Comparing edits to a minibinder against a family I36 peptidase inhibitor

The target was a protein of peptidase inhibitor family I36, from Streptomycetaceae.

Target sequence: MRRTLMSALTACFAAALTLGGPAAGGASALPSGTAACPSGYLCVWDQINYQGNMYKFSGSNSSWAAWAINNHDSSWYNHGTSGLNACVWQYEGYLGSVKVIRAGTSSPSDSGHAHLGSSNSWGNC

Starting minibinder sequence: MKKFRFFEKKIFKILLKHYKDFKTAEEFLNYIKEEAKKNGVNADDYPEDFDLMVKDYEKLMAR

All structures and outcomes here were predicted by computer, and none was tested experimentally.

The first candidate carried Leu60→Tyr, in the binder's third helix, where the leucine rested against the target's Leu95. Its predicted affinity was far lower than that of the starting sequence, which remained the working design. No reliable bound structure emerged, so the tyrosine's contacts were unknown. A long, rigid ring may have fitted poorly where a compact hydrophobic side chain had met another leucine.

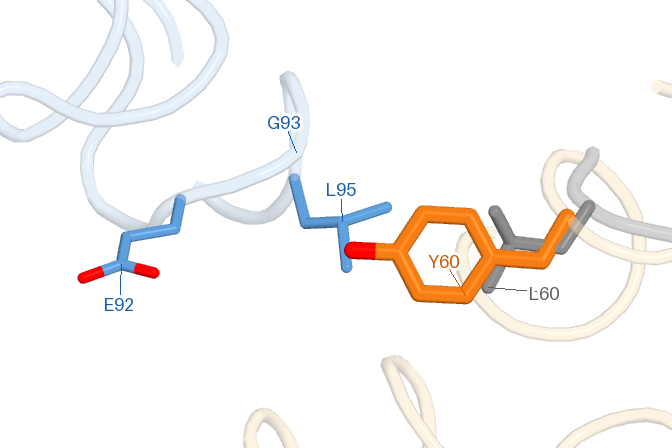
Leu60→Tyr is overlaid on the earlier design's pose near target Glu92, Gly93 and Leu95, with the old side chain in gray, the new one in orange and the target's residues in blue. Dashes in these pictures mark polar contacts in a single prediction; the text follows the consensus of the predictions, so the two can differ.

Leu16→Tyr changed a residue in the binder's first helix that touched target Glu92 and Leu95. Introduced into this binder, the edit was a predicted improvement for binding, and the candidate became the working design. The tyrosine kept the contact with Glu92 and lay against target Gly93 in place of Leu95. Glycine leaves its backbone accessible, so this stretch of loop may have offered a good resting surface for a flat ring.

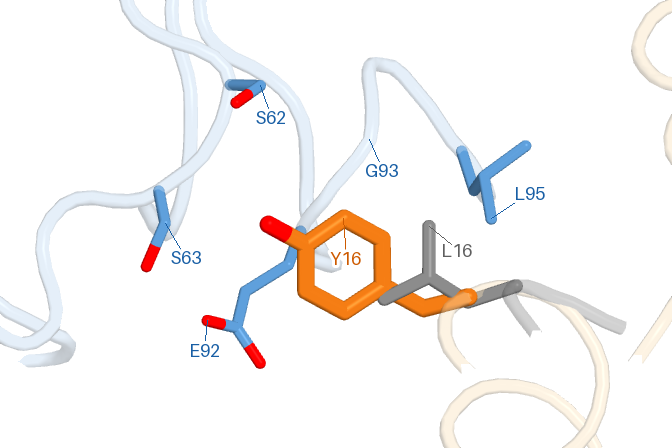
Leu16→Tyr is shown with target Ser62, Ser63, Glu92, Gly93 and Leu95.

Arg5→Tyr + Lys9→Trp replaced two basic residues in the first helix. Arg5 only grazed the target's Leu116, while Lys9 lay along its Tyr91. The modelled interface after these edits was much less stable, and both were dropped. The candidate could not be placed on the target with confidence. Tryptophan may have been too bulky for a spot held by lysine's slender chain, although neither edit was tested alone.

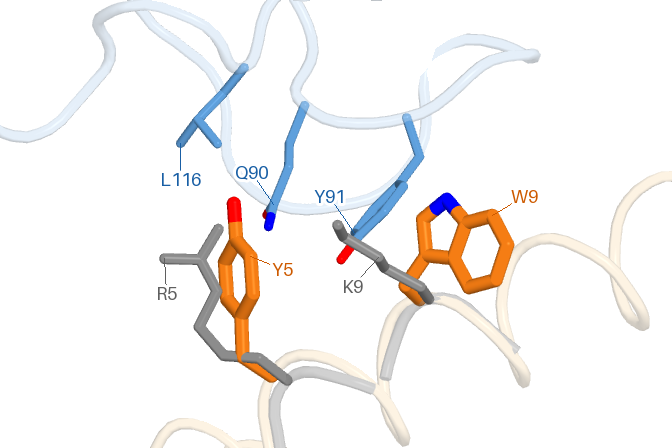
Arg5→Tyr + Lys9→Trp is overlaid on the earlier design's pose beside target Gln90, Tyr91 and Leu116.

Glu8→Arg reversed the charge of a first-helix residue that both leaned on the target's Tyr91 and hydrogen-bonded to it. The variant's computed affinity was far below that of the working design, and its position on the target was uncertain. Glutamate accepts hydrogen bonds whereas arginine's side chain donates them, so the longer, positive residue probably could not reproduce the original interaction.

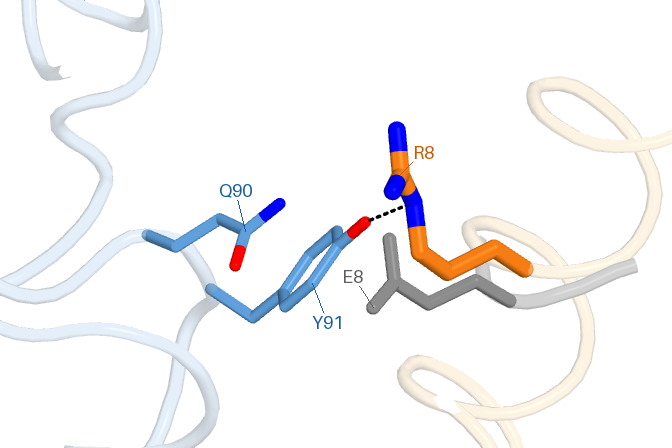
Glu8→Arg is shown with target Gln90 and Tyr91.

The next candidate combined Phe12→Ile + Tyr16→Phe. In the binder's first helix, Phe12 sat against target Tyr91, Leu95 and Gly96, and Tyr16 against Glu92 and Gly93. Together the edits were a large setback for predicted binding, with no dependable complex to inspect. One removed an aromatic ring and the other a hydroxyl. Losing the ring's broad packing surface was a plausible cause, but this pair could not separate the two effects.

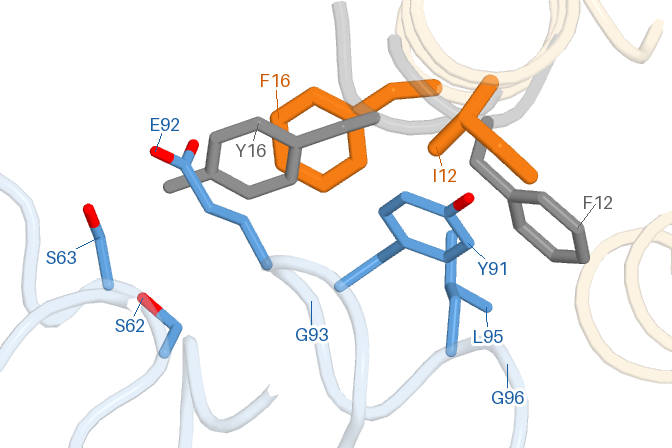
Phe12→Ile + Tyr16→Phe appears among target residues including Tyr91, Glu92, Gly93, Leu95 and Gly96.

Glu8→Gln put an amide in place of the binder carboxylate that bonded to target Tyr91. The interface after this edit was predicted to be far less stable, and no clear binding arrangement was found. Glutamine has nearly the shape of glutamate and can still form hydrogen bonds, which suggested that the negative charge, or the stronger hydrogen bond a carboxylate accepts, mattered here.

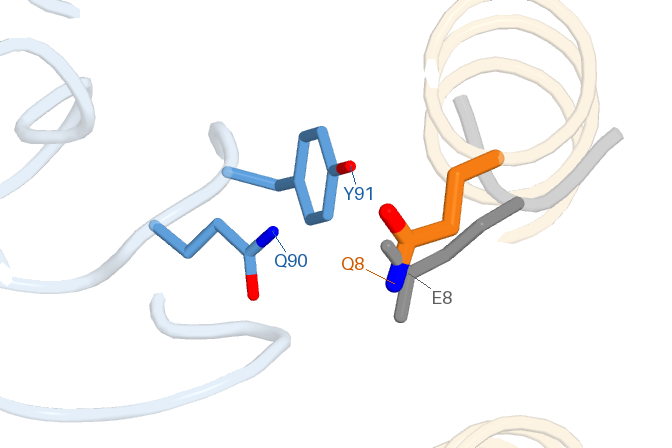
Glu8→Gln is drawn beside target Gln90 and Tyr91.

Asp56→Ser + Arg63→Leu altered the binder's third helix and its tail. Asp56 touched target Leu95 and hydrogen-bonded to the backbone of Gly96, while Arg63 had no lasting contact. This candidate's predicted affinity was lower than the working design's, so it was set aside. Ser56 only brushed Leu95, and Leu63 made no steady contact, although the binder's Tyr16 gained a hydrogen bond to target Ser62. The likeliest cost was the lost bond to Gly96, perhaps beyond serine's shorter reach, but the tail edit could have contributed.

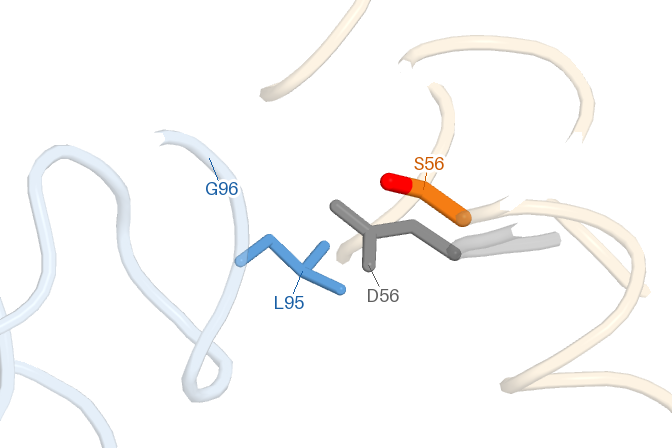
Asp56→Ser is shown with target Leu95 and Gly96.

Phe12→Leu + Asp56→Met changed binder residues that approached target Leu95 and Gly96 from different helices, with Phe12 also meeting Tyr91. In this binder, the pair was computed to be a severe setback for binding. The new contacts could not be established. Both replacements were hydrophobic, yet leucine lacks a flat ring and methionine is a poor hydrogen-bond acceptor, so either could have undermined the fit.

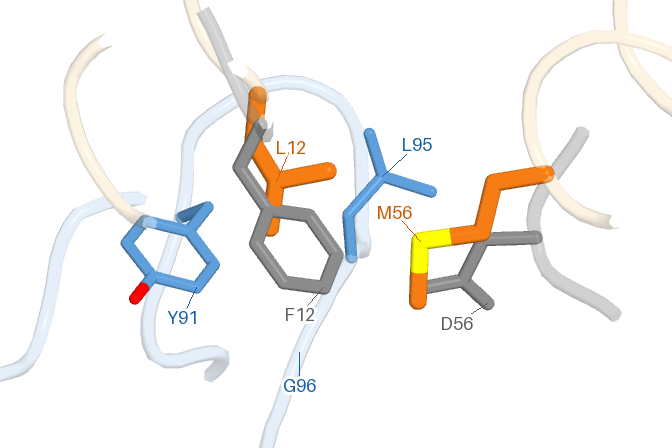
Phe12→Leu + Asp56→Met is drawn with target Tyr91, Leu95 and Gly96.

Phe12→Leu was then tried alone, replacing the ring that lay against target Tyr91, Leu95 and Gly96 while leaving the binder's Asp56 intact. The modelled interface was much less stable than the working design's, and the binder had no well-defined placement. This edit was therefore enough for a large loss, though that did not show Asp56→Met to be harmless. Hydrophobicity alone seemed insufficient at position 12, where an aromatic face may have been needed to span the target's loop.

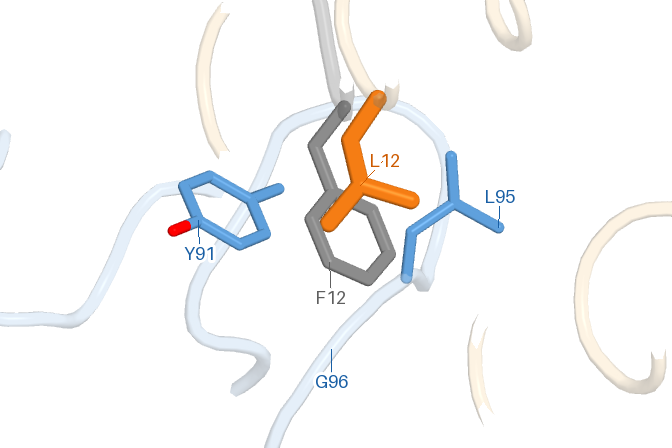
Phe12→Leu appears beside target Tyr91, Leu95 and Gly96.

Lys59→Ser shortened a third-helix side chain that hydrogen-bonded to the backbone of the target's Tyr94. The variant's expected affinity was far lower than that of the working design. No trustworthy complex was obtained, but lysine can carry an amino group a long way to a backbone carbonyl, and serine was probably too short to bridge that gap.

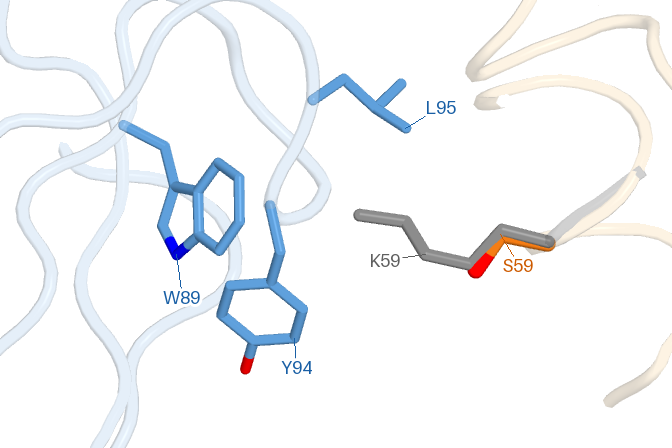
Lys59→Ser is overlaid on the earlier design's pose near target Trp89, Tyr94 and Leu95.

Glu8→Trp placed a large aromatic group at the binder position that touched and hydrogen-bonded to target Tyr91. The edit was a major setback for modelled binding, leaving the arrangement of the two proteins unresolved. Any stacking between the rings apparently did not make up for the carboxylate. With arginine and glutamine also faring badly, the position seemed to need glutamate's particular chemistry.

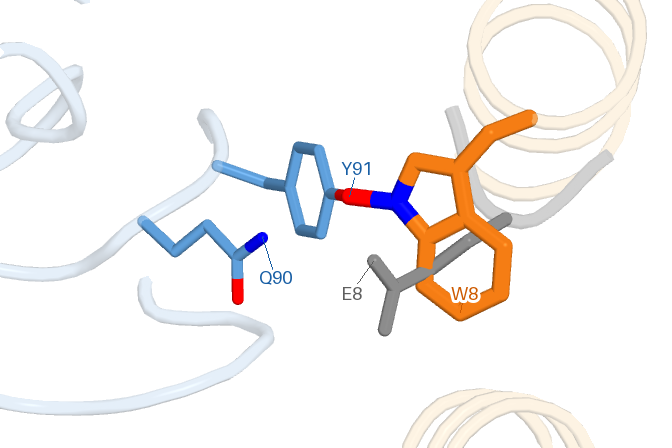
Glu8→Trp is shown next to target Gln90 and Tyr91.

Tyr16→His exchanged the binder ring lying over target Glu92 and Gly93 for a different aromatic ring. After this edit the computed interface was far less stable, and histidine's contacts could not be assigned with confidence. Histidine is smaller and more polar than tyrosine, and more polar than the original leucine, so it may have offered too little nonpolar surface to the loop.

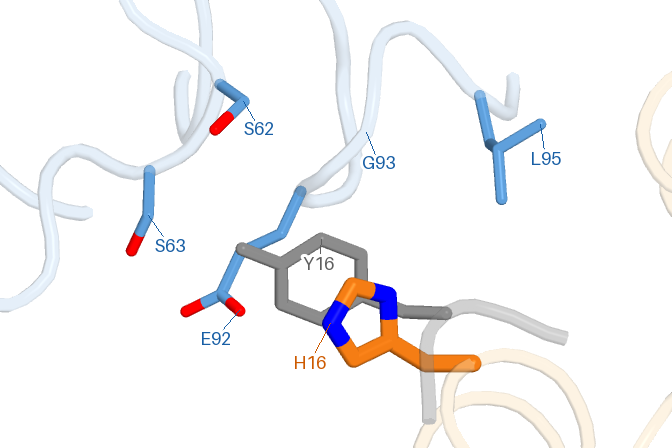
Tyr16→His is drawn with target Ser62, Ser63, Glu92, Gly93 and Leu95.

Met1→Asp + Phe12→Tyr paired an edit at the binder's N terminus, which had no steady target contact, with one at the ring touching target Tyr91, Leu95 and Gly96. The candidate's predicted affinity was higher, and both edits passed into the working design. Tyr12 kept the same packing partners, and Asp1 stayed out of the interface. Keeping the aromatic ring probably preserved the fit, but the contacts did not explain the gain, and neither edit could be credited separately.

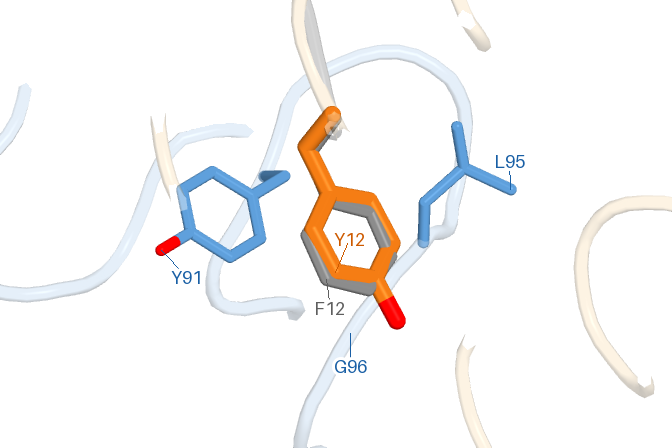
Phe12→Tyr is shown with target Tyr91, Leu95 and Gly96.

Tyr12→Lys put a flexible, charged chain where the binder's tyrosine met target Tyr91, Leu95 and Gly96. Introduced into the working design, it was a large predicted setback for binding. No convincing bound structure resulted. Lysine would have removed the flat packing surface and brought a charge into fairly nonpolar surroundings, both plausible penalties.

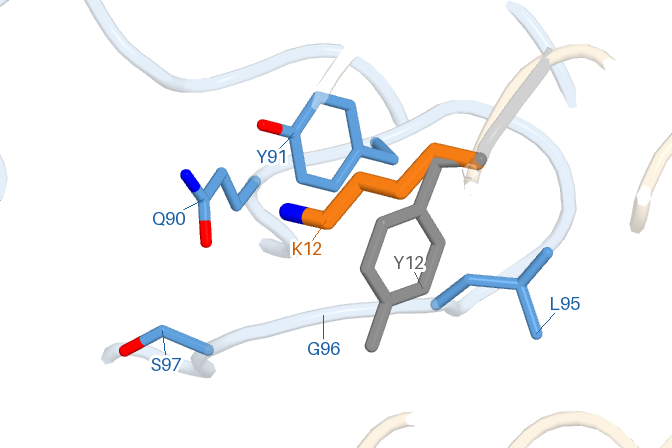
Tyr12→Lys is overlaid on the earlier design's pose among target Gln90, Tyr91, Leu95, Gly96 and Ser97.

Tyr12→Asn replaced that same ring, set against target Tyr91, Leu95 and Gly96, with a small neutral amide. The resulting interface was expected to be much less stable, and its geometry remained uncertain. Because asparagine is uncharged, an unwanted charge could not account for every loss at this position. The missing aromatic ring was the simpler explanation, shared with leucine, isoleucine and lysine.

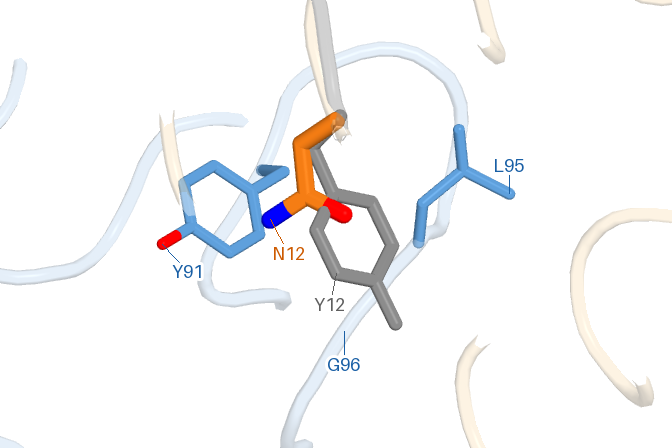
Tyr12→Asn is overlaid on the earlier design's pose beside target Tyr91, Leu95 and Gly96.

Arg63→Gln neutralized the side chain at the binder's C terminus, which made no persistent contact with the target. The variant's computed affinity exceeded that of the working design, and the edit was carried forward. Gln63 made no persistent contact either, so direct interactions did not explain the result. An indirect effect on overall charge or on the end of the third helix was possible.

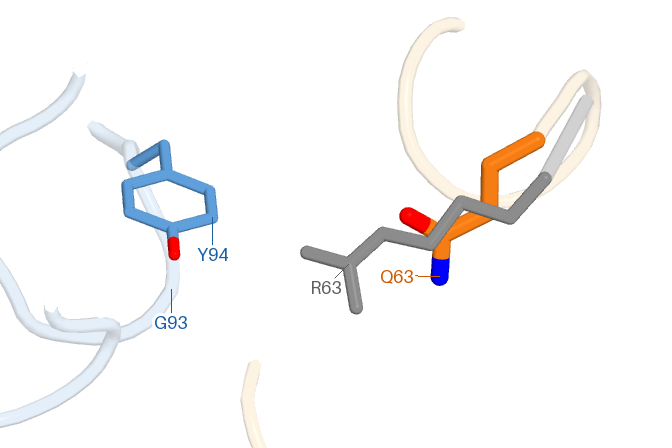
Arg63→Gln is drawn with target Gly93 and Tyr94.

Tyr16→Leu restored the starting residue where the binder's tyrosine covered target Glu92 and Gly93. In this binder, the edit was roughly neutral for predicted binding, and the working design kept Tyr16. Leucine still touched Glu92 but did not reach Gly93. Tyrosine's earlier advantage thus seemed to depend on the rest of the sequence, which had since changed at positions 1, 12 and 63. Either side chain may by then have supplied enough nonpolar surface.

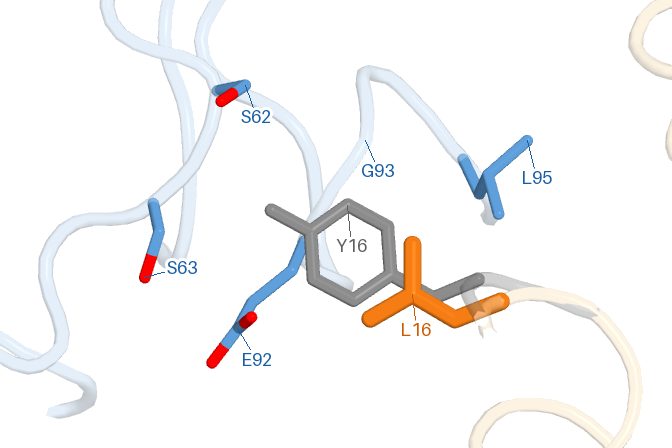
Tyr16→Leu appears with target Ser62, Ser63, Glu92, Gly93 and Leu95.

Tyr16→Gln + Leu52→Asn introduced amides into the binder's first and third helices, where Tyr16 touched target Glu92 and Gly93 and Leu52 rested on Gly96. The modelled interface after these edits was far less stable, and neither was kept. Gln16 hydrogen-bonded to the backbone of Glu92 but lost the ring's packing, while Asn52 had no regular contact with the target. The new bond apparently could not repay the lost packing, though each edit's share was unknown.

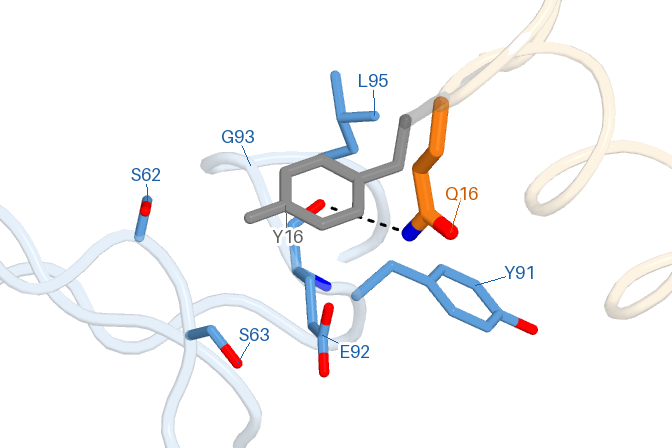
Tyr16→Gln is shown among target residues including Tyr91, Glu92, Gly93 and Leu95.

Tyr16→Thr + Leu60→Trp shrank the binder side chain over target Glu92 and Gly93 and enlarged the one against Leu95. The candidate's predicted affinity was far lower than that of the working design, which stayed unchanged. Its contacts could not be read reliably. Threonine may have been too short to cover the loop, and tryptophan, like tyrosine before it, too bulky at position 60. Either edit or both could have been responsible.

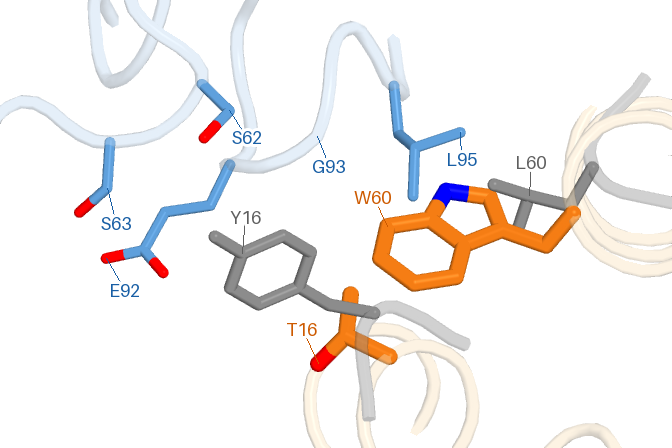
Tyr16→Thr + Leu60→Trp is drawn with target Ser62, Ser63, Glu92, Gly93 and Leu95.

The best design overall carried Met1→Asp + Phe12→Tyr + Leu16→Tyr + Arg63→Gln. It was predicted to bind far better than the starting design, with a confidently modelled interface.

Final minibinder sequence: DKKFRFFEKKIYKILYKHYKDFKTAEEFLNYIKEEAKKNGVNADDYPEDFDLMVKDYEKLMAQ

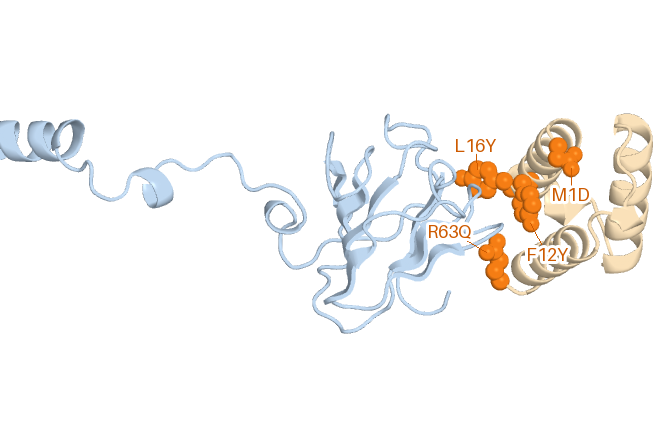
The whole final complex is shown with the target in pale blue, the binder in pale orange and the side chains that differ from the start as orange spheres.

Taken together, the predictions favored a binder that held the target's loop from Gln90 to Gly96 with its first and third helices. On the first helix, they favored an aromatic ring at position 12, tyrosine or phenylalanine, against target Tyr91, Leu95 and Gly96. They also favored glutamate at position 8, which in the final design hydrogen-bonded to target Gln90 and Tyr91, with the binder's Lys9 lying along Tyr91. Position 16 suited a sizeable packing residue over target Glu92, tyrosine being as good as or better than leucine depending on the surrounding sequence.

On the third helix, the favored arrangement combined Leu52 and Leu60, resting on target Gly96 and Leu95 respectively, with polar side chains able to reach the loop's backbone: Asp56 to Gly96 and Lys59 to Tyr94. The evidence for binder positions 9, 52 and 56 came only from paired edits and was less certain. Asp1 and Gln63 belonged to the best design without forming steady contacts.

The predictions argued against nonaromatic residues at binder position 12, loss of the carboxylate at 8, small or strongly polar side chains at 16, large rings at 60, and shortening the side chains that hydrogen-bonded to the target's backbone.